Biochemist: How does a binder grip a site made mostly of loops, where charged side chains crowd around a few hydrophobic ones? Our target is a DSP-PTPase phosphatase fused to NAD+ kinase domain-containing protein from Gammaproteobacteria, possibly just one domain of it.

The target reads: MSYLKSIKEKAIKIGLLIVLSLSLQVCSNESTNPAGYDMRNTAIPVTNLTTGGQPSKNDLAKMAKNGVKVIVNLRTKGEFRKFDEKKVVESLGMKYVSIPIGDEKDFNLNNVKLLDEALAGLKSPAVVHCASSNRVGGLLALRENLIKNSSVQDSITFGRKSGMGSSEKTVKKLFK

The starting binder, a nanobody, reads: EVQLVESGGGLVQAGGSLRLSCVASGIIISNHDLAWYRQPPGNERDWVATIEGGDTYYADSVKGRFTVSRDNAKNTLYLQMNSLEPEDTATYYCWDMYDPIWGQGTLVTVSS

This is the structural model for those sequences.
Amino acid sequence: MSYLKSIKEKAIKIGLLIVLSLSLQVCSNESTNPAGYDMRNTAIPVTNLTTGGQPSKNDLAKMAKNGVKVIVNLRTKGEFRKFDEKKVVESLGMKYVSIPIGDEKDFNLNNVKLLDEALAGLKSPAVVHCASSNRVGGLLALRENLIKNSSVQDSITFGRKSGMGSSEKTVKKLFK
Amino acid sequence: EVQLVESGGGLVQAGGSLRLSCVASGIIISNHDLAWYRQPPGNERDWVATIEGGDTYYADSVKGRFTVSRDNAKNTLYLQMNSLEPEDTATYYCWDMYDPIWGQGTLVTVSS
Repeated sequence: MSYLKSIKEKAIKIGLLIVLSLSLQVCSNESTNPAGYDMRNTAIPVTNLTTGGQPSKNDLAKMAKNGVKVIVNLRTKGEFRKFDEKKVVESLGMKYVSIPIGDEKDFNLNNVKLLDEALAGLKSPAVVHCASSNRVGGLLALRENLIKNSSVQDSITFGRKSGMGSSEKTVKKLFK
Repeated sequence: EVQLVESGGGLVQAGGSLRLSCVASGIIISNHDLAWYRQPPGNERDWVATIEGGDTYYADSVKGRFTVSRDNAKNTLYLQMNSLEPEDTATYYCWDMYDPIWGQGTLVTVSS
């Protein structure tokens, strides 16, 4: 996974502490998981929003303990088979929202509106996930532009922070 | 740019075998989770098989007859289909779970 870019910055694996270090390492971006979850490409692009790939059952339990109120799953029906995510999420007291994104045409205003409603102004912590975070970042970039009226450049920046990769090409065509 | 190109379909008699290929570009398939779907004539796309990490999963209708695998050196996903039945007639698609892009598909026709 991951176009494991670039960073280098790990030297940085120590990097934080080592302001020092200089400059010495890996074209790869991030092995530190800011929320303690095992989802691919976990990020916190803004307060109360965590984005990433597929959470494990253990991740879901931690999310509930951390006060997450809603899990938004962008994976299509049947795409994930290891466990019944809806049942697990609901048994932990969180709301489960399914917004399947399986094709380029699913990046659309209707699905952006459903995502916006599910996030409920981020008054409480929410998680939005797909298999790797790419679809999540794309749909969130569209939300920045189409609902929140952010500029194209700011919307792209937010999408990338949220895990957008190849979906960028698709969503850029849809910005107003 | 991610592209998935399916091939290997054709006309085969019931009981026969075919191997489908899906050649990927723009991704490294060993780093992705992938699936095969099929669309029978006049019907919706149905899930067939998944390869996720080292795990494989199959729809009940194909379990024991189909095997999904990948060749990382060729960046290619395979679906080996044995003991084919007329009900397996469909256009078959591969799908990258990390990139929501479908290829053109490859038609499999199983005659009785």

Structural biologist: All the structures, and every verdict on binding, are computed rather than measured. Numbering runs sequentially along each chain, without an antibody scheme. Each trial alters the best design so far, the incumbent.

Biochemist: How does Tyr57Phe, in CDR2, stack up against the starting design?

Structural biologist: Ahead in predicted binding, so it becomes the incumbent. Tyrosine rests against target Arg81, while phenylalanine touches Lys82 too. Without its hydroxyl, the ring may better suit their hydrocarbon stems.

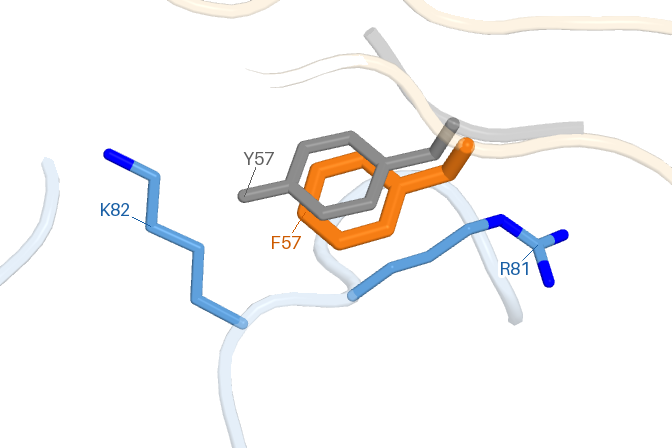
Tyr57Phe is shown with the old side chain gray, the new one orange, and target Arg81 and Lys82 blue. Dashes in these pictures mark polar contacts in a single prediction; the description keeps to bonds found in a majority of the models.

Biochemist: Should Tyr98Trp, in CDR3, be avoided?

Structural biologist: On this incumbent, yes: predicted binding drops. Tryptophan still touches target Arg40 and Ser132, but loses tyrosine's hydrogen bond to Arg40 and its contact with Ala131, suggesting a poorer fit.

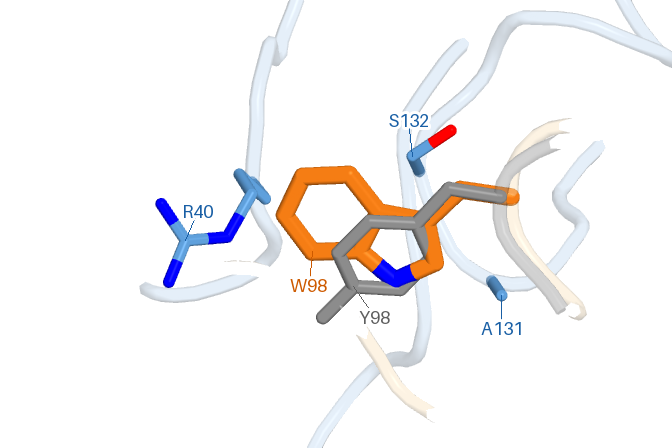
Tyr98Trp is shown beside target Arg40, Ala131 and Ser132.

Biochemist: Does Pro100Leu, also in CDR3, bind more tightly than the incumbent?

Structural biologist: It is predicted to, and it carries forward. Proline touches target Gly102 and Arg135; leucine also reaches Ile101, Asp103 and Phe107, probably burying more hydrophobic surface. The neighboring binder backbone gains hydrogen bonds to target Ser132 and Ser166, although binder Glu1 loses its salt bridge to target Lys169.

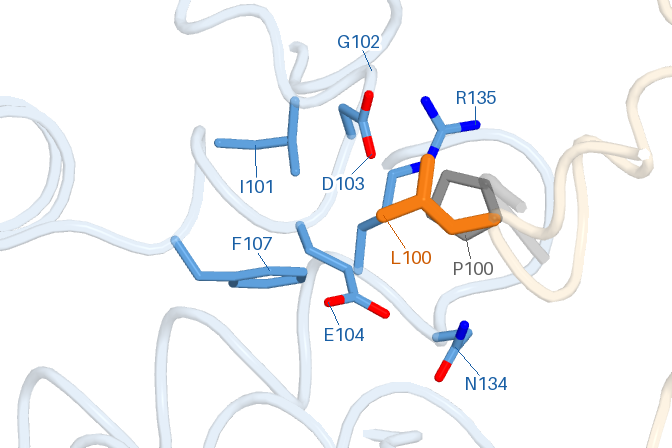
Pro100Leu is shown among target Ile101, Gly102, Asp103, Phe107 and Arg135.

Biochemist: How does Asp55Thr, in CDR2, compare?

Structural biologist: Far behind in predicted binding. Aspartate lies against target Lys82 and forms a salt bridge with it. Neutral threonine hardly reaches that lysine, and new contacts elsewhere apparently cannot compensate.

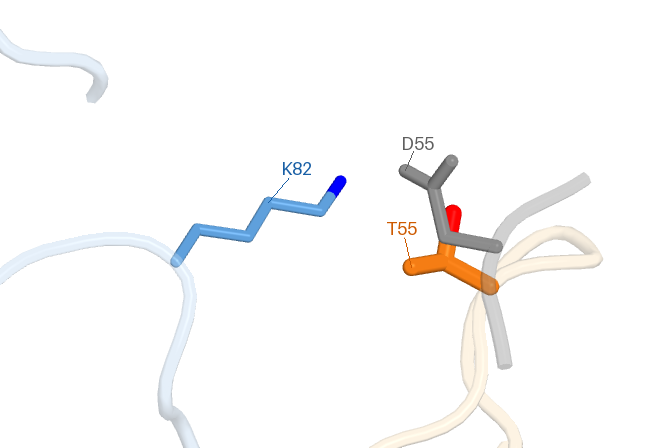
Asp55Thr is shown beside target Lys82.

Biochemist: Is Phe57Glu one to avoid?

Structural biologist: Yes, modelled binding falls sharply. Glutamate forms a salt bridge with target Lys82 but gives up the ring's contact with Arg81. Salt bridges also appear elsewhere, so charge pairing seems a poor substitute for this ring.

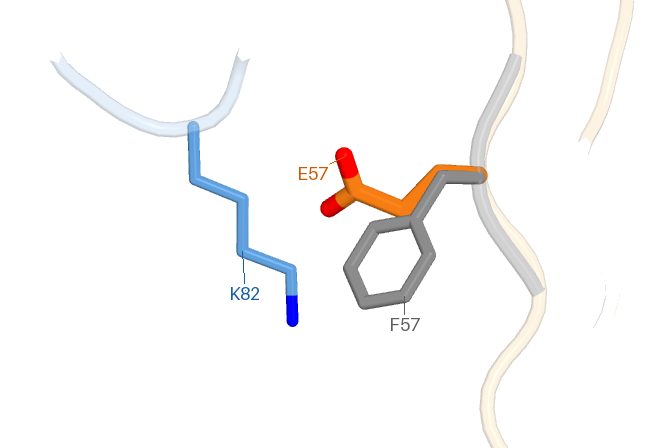
Phe57Glu is shown beside target Lys82, with the old binder laid onto the new pose.

Biochemist: Does Phe57Met tighten binding?

Structural biologist: No, it is predicted to be much weaker. Methionine touches target Arg81 and Lys82 just as phenylalanine does, so those contacts don't explain it. A flat ring may steady the pose, since CDR3 loses hydrogen bonds to target Arg40 and Arg135 here.

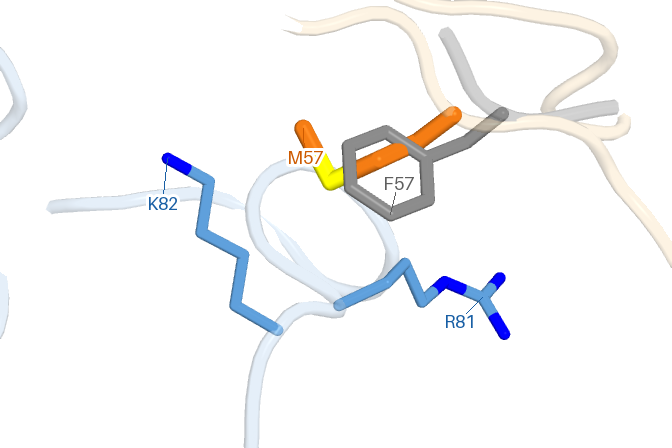
Phe57Met is shown beside target Arg81 and Lys82.

Biochemist: Where does Leu100Ser stand against the incumbent?

Structural biologist: Far behind, by prediction. Serine hydrogen-bonds to target Arg135 but abandons leucine's contacts with Ile101, Gly102, Asp103 and Phe107. A small polar group probably leaves that patch uncovered.

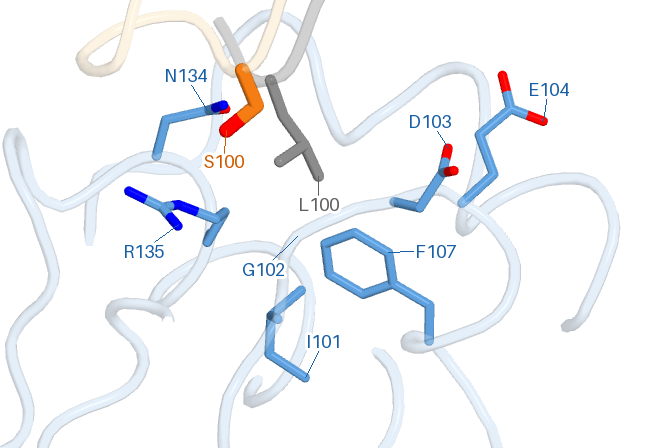
Leu100Ser is shown among target Ile101, Gly102, Asp103, Phe107 and Arg135.

Biochemist: Should we avoid Leu100Trp?

Structural biologist: Yes, computed binding drops steeply. Tryptophan trades target Ile101 and Gly102 for Glu104 and Ser167, and nearby binder residues lose hydrogen bonds to target Arg40 and Arg135. The indole may be too bulky to settle where leucine does.

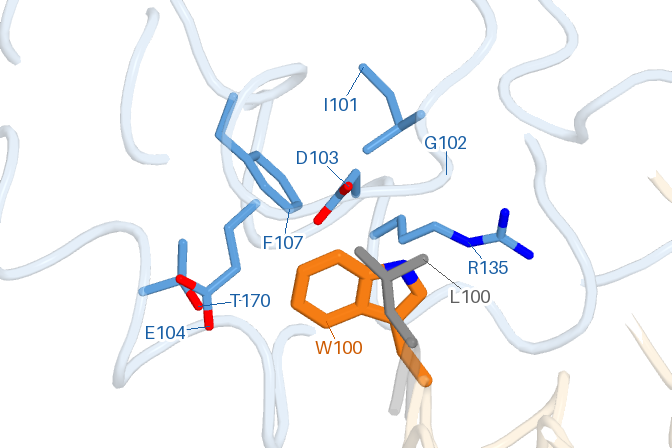
Leu100Trp is shown among target Ile101, Gly102, Glu104, Phe107 and Arg135.

Biochemist: Does Leu100Phe bind more tightly?

Structural biologist: No, predicted binding is weaker. Phenylalanine keeps all of leucine's partners and adds target Glu104, so the contacts alone don't account for it. Perhaps a branched aliphatic shape fits better than a rigid ring.

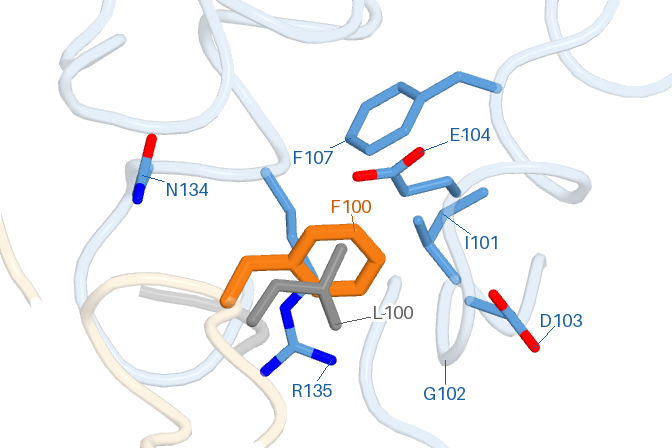
Leu100Phe is shown among target Ile101, Glu104, Phe107 and Arg135.

Biochemist: How does Tyr98Trp stack up on the present incumbent?

Structural biologist: Ahead in predicted binding, and it is kept. Tyrosine's hydrogen bond to target Arg40 goes again, but tryptophan now retains contact with Arg40, Ala131 and Ser132. Binder Glu52 also gains a salt bridge to target Arg75 and touches Phe80. Only Pro100Leu separates this from the earlier attempt, so leucine may position the loop to accept the larger ring.

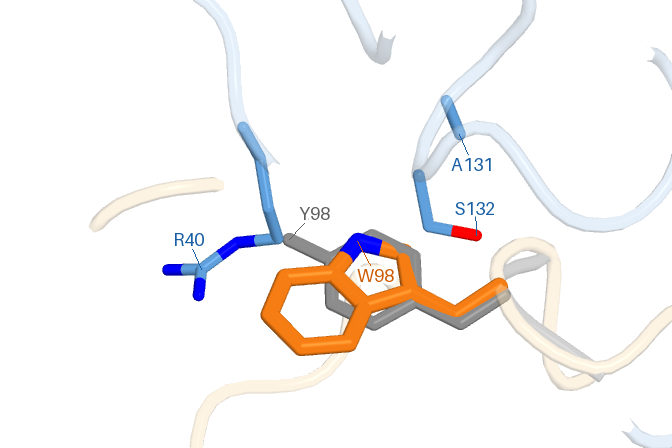
Tyr98Trp is shown beside target Arg40, Ala131 and Ser132.

Biochemist: With that tryptophan in place, should Leu100Ser be avoided?

Structural biologist: Yes, the predicted loss is again large. Of leucine's partners, serine keeps only target Arg135, which suggests the hydrophobic contact still matters.

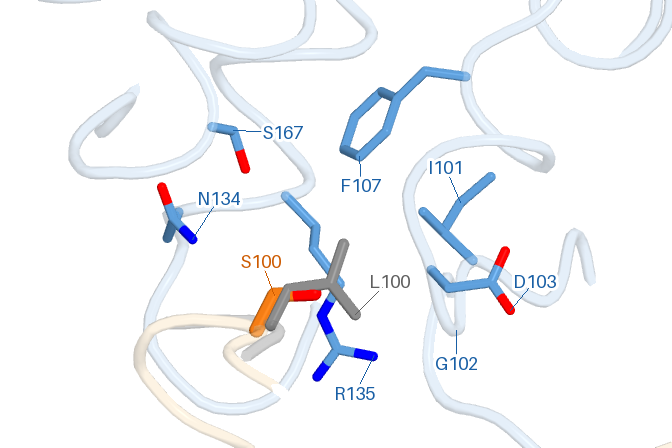
Leu100Ser is shown among target Ile101, Gly102, Phe107 and Arg135.

Biochemist: Does Met97Glu, in CDR3, strengthen binding?

Structural biologist: No, modelled binding is far weaker. Methionine lies against target Glu79. Glutamate gains a salt bridge to target Arg75 but brings a negative charge beside Glu79, and repulsion plausibly outweighs the gain.

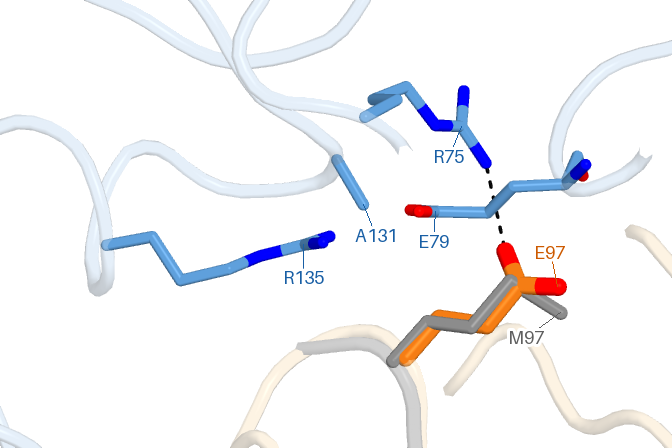
Met97Glu is shown near target Arg75, Glu79 and Arg135.

Biochemist: How does Trp95Thr, in the same loop, compare?

Structural biologist: Far behind in the predictions. Tryptophan covers target Glu79 and Gly102, whereas threonine makes no lasting contact. Binder Leu100 also loses touch with target Ile101 and Asp103, so the indole may brace the loop.

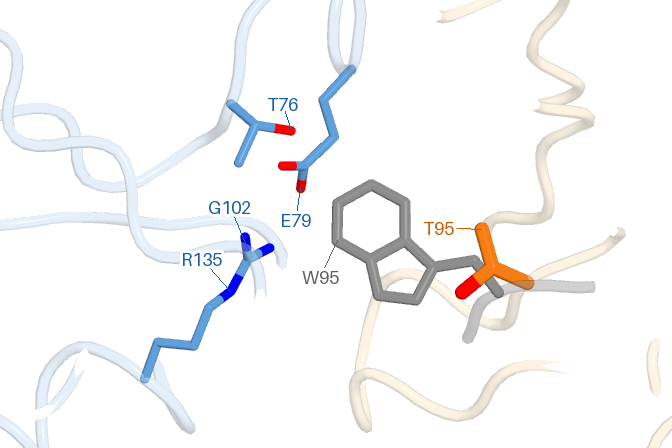
Trp95Thr is shown near target Thr76, Glu79, Gly102 and Arg135.

Biochemist: Should Asp55Glu be avoided?

Structural biologist: Not necessarily; it is predicted to be neutral, and the incumbent stays. Glutamate no longer nestles against target Lys82 but preserves the salt bridge, suggesting charge matters more than length.

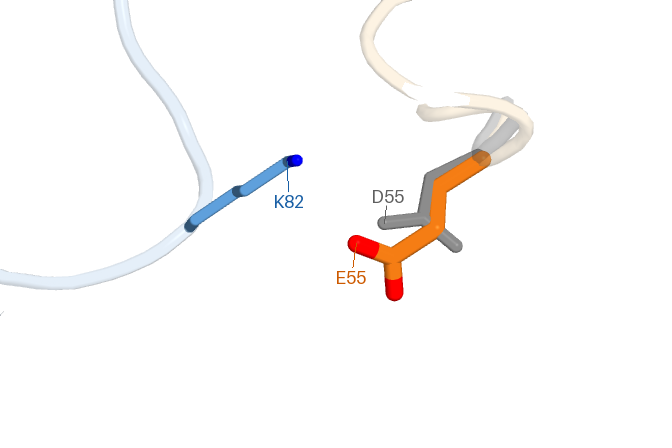
Asp55Glu is shown beside target Lys82.

Biochemist: Does Asp99Tyr, in CDR3, bind more tightly?

Structural biologist: No, computed binding is much weaker. Tyrosine keeps the backbone hydrogen bond to target Ser166 and adds packing there, but binder Trp98 loses its backbone bond to target Ser132. Either the added bulk or the lost charge could be responsible.

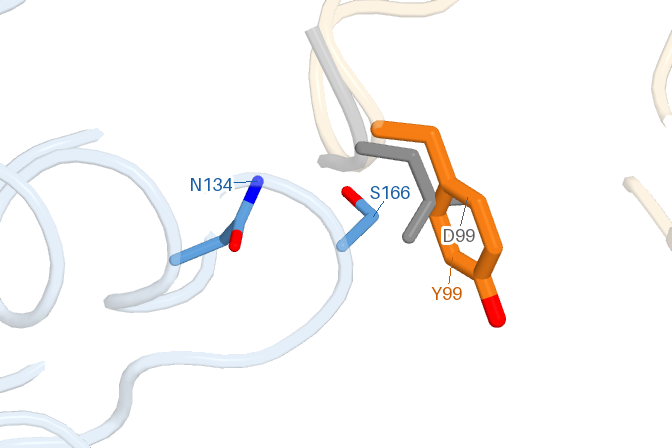
Asp99Tyr is shown beside target Asn134 and Ser166.

Biochemist: Where does Asp55Lys stand?

Structural biologist: Far behind in predicted binding. The salt bridge disappears, and the new lysine scarcely meets target Lys82, as expected of like charges.

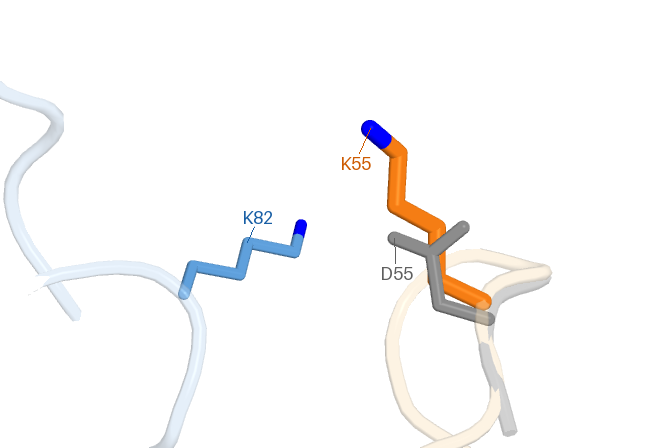
Asp55Lys is shown beside target Lys82.

Biochemist: Is Met97Tyr a change to avoid?

Structural biologist: Yes, predicted binding falls heavily. Tyrosine preserves methionine's contact with target Glu79 and its backbone bond to Arg135. However, binder Trp95 loses target Glu79 and Gly102, and binder Trp98 loses its bond to target Ser132. The ring probably crowds its neighbors.

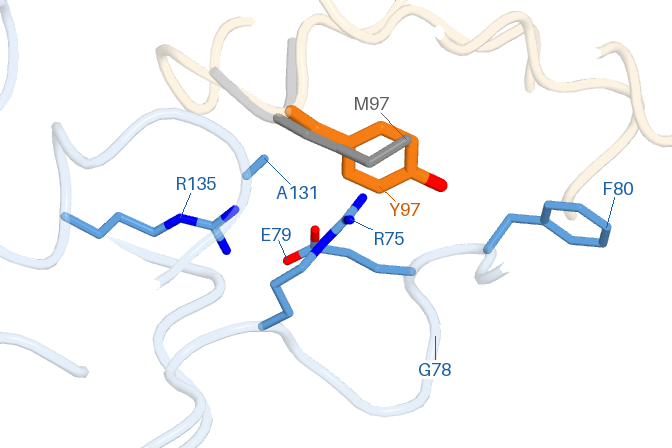
Met97Tyr is shown near target Arg75, Glu79, Phe80 and Arg135.

Biochemist: Which design comes out best overall?

Structural biologist: Tyr57Phe/Tyr98Trp/Pro100Leu, predicted to bind far better than the start, with a confidently modelled interface.

Its sequence is: EVQLVESGGGLVQAGGSLRLSCVASGIIISNHDLAWYRQPPGNERDWVATIEGGDTFYADSVKGRFTVSRDNAKNTLYLQMNSLEPEDTATYYCWDMWDLIWGQGTLVTVSS

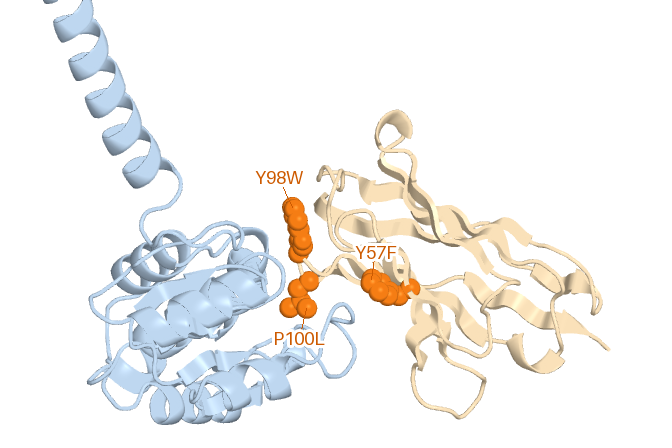
The final complex shows the target pale blue, the binder pale orange, and the Tyr57Phe/Tyr98Trp/Pro100Leu side chains as orange spheres.

Biochemist: So what does this target want from a binder?

Structural biologist: The predictions favor well-fitted packing with selective charge pairing. In CDR2, that means phenylalanine at 57 against target Arg81 and Lys82, and either acid at 55 to pair with that lysine. In CDR3, they favor Trp95 and Met97 against target Glu79, aspartate at 99, and Leu100 across target Ile101, Gly102 and Phe107. With that leucine present, they prefer tryptophan at 98, against target Arg40, Ala131 and Ser132.

They disfavor removing the binder's ring at 57 or acid at 55, shrinking 95, placing an acid at 97 or tyrosine at 97 or 99, and making 100 small and polar or aromatic. Even on this charged surface, an extra salt bridge is no guarantee of better predicted binding.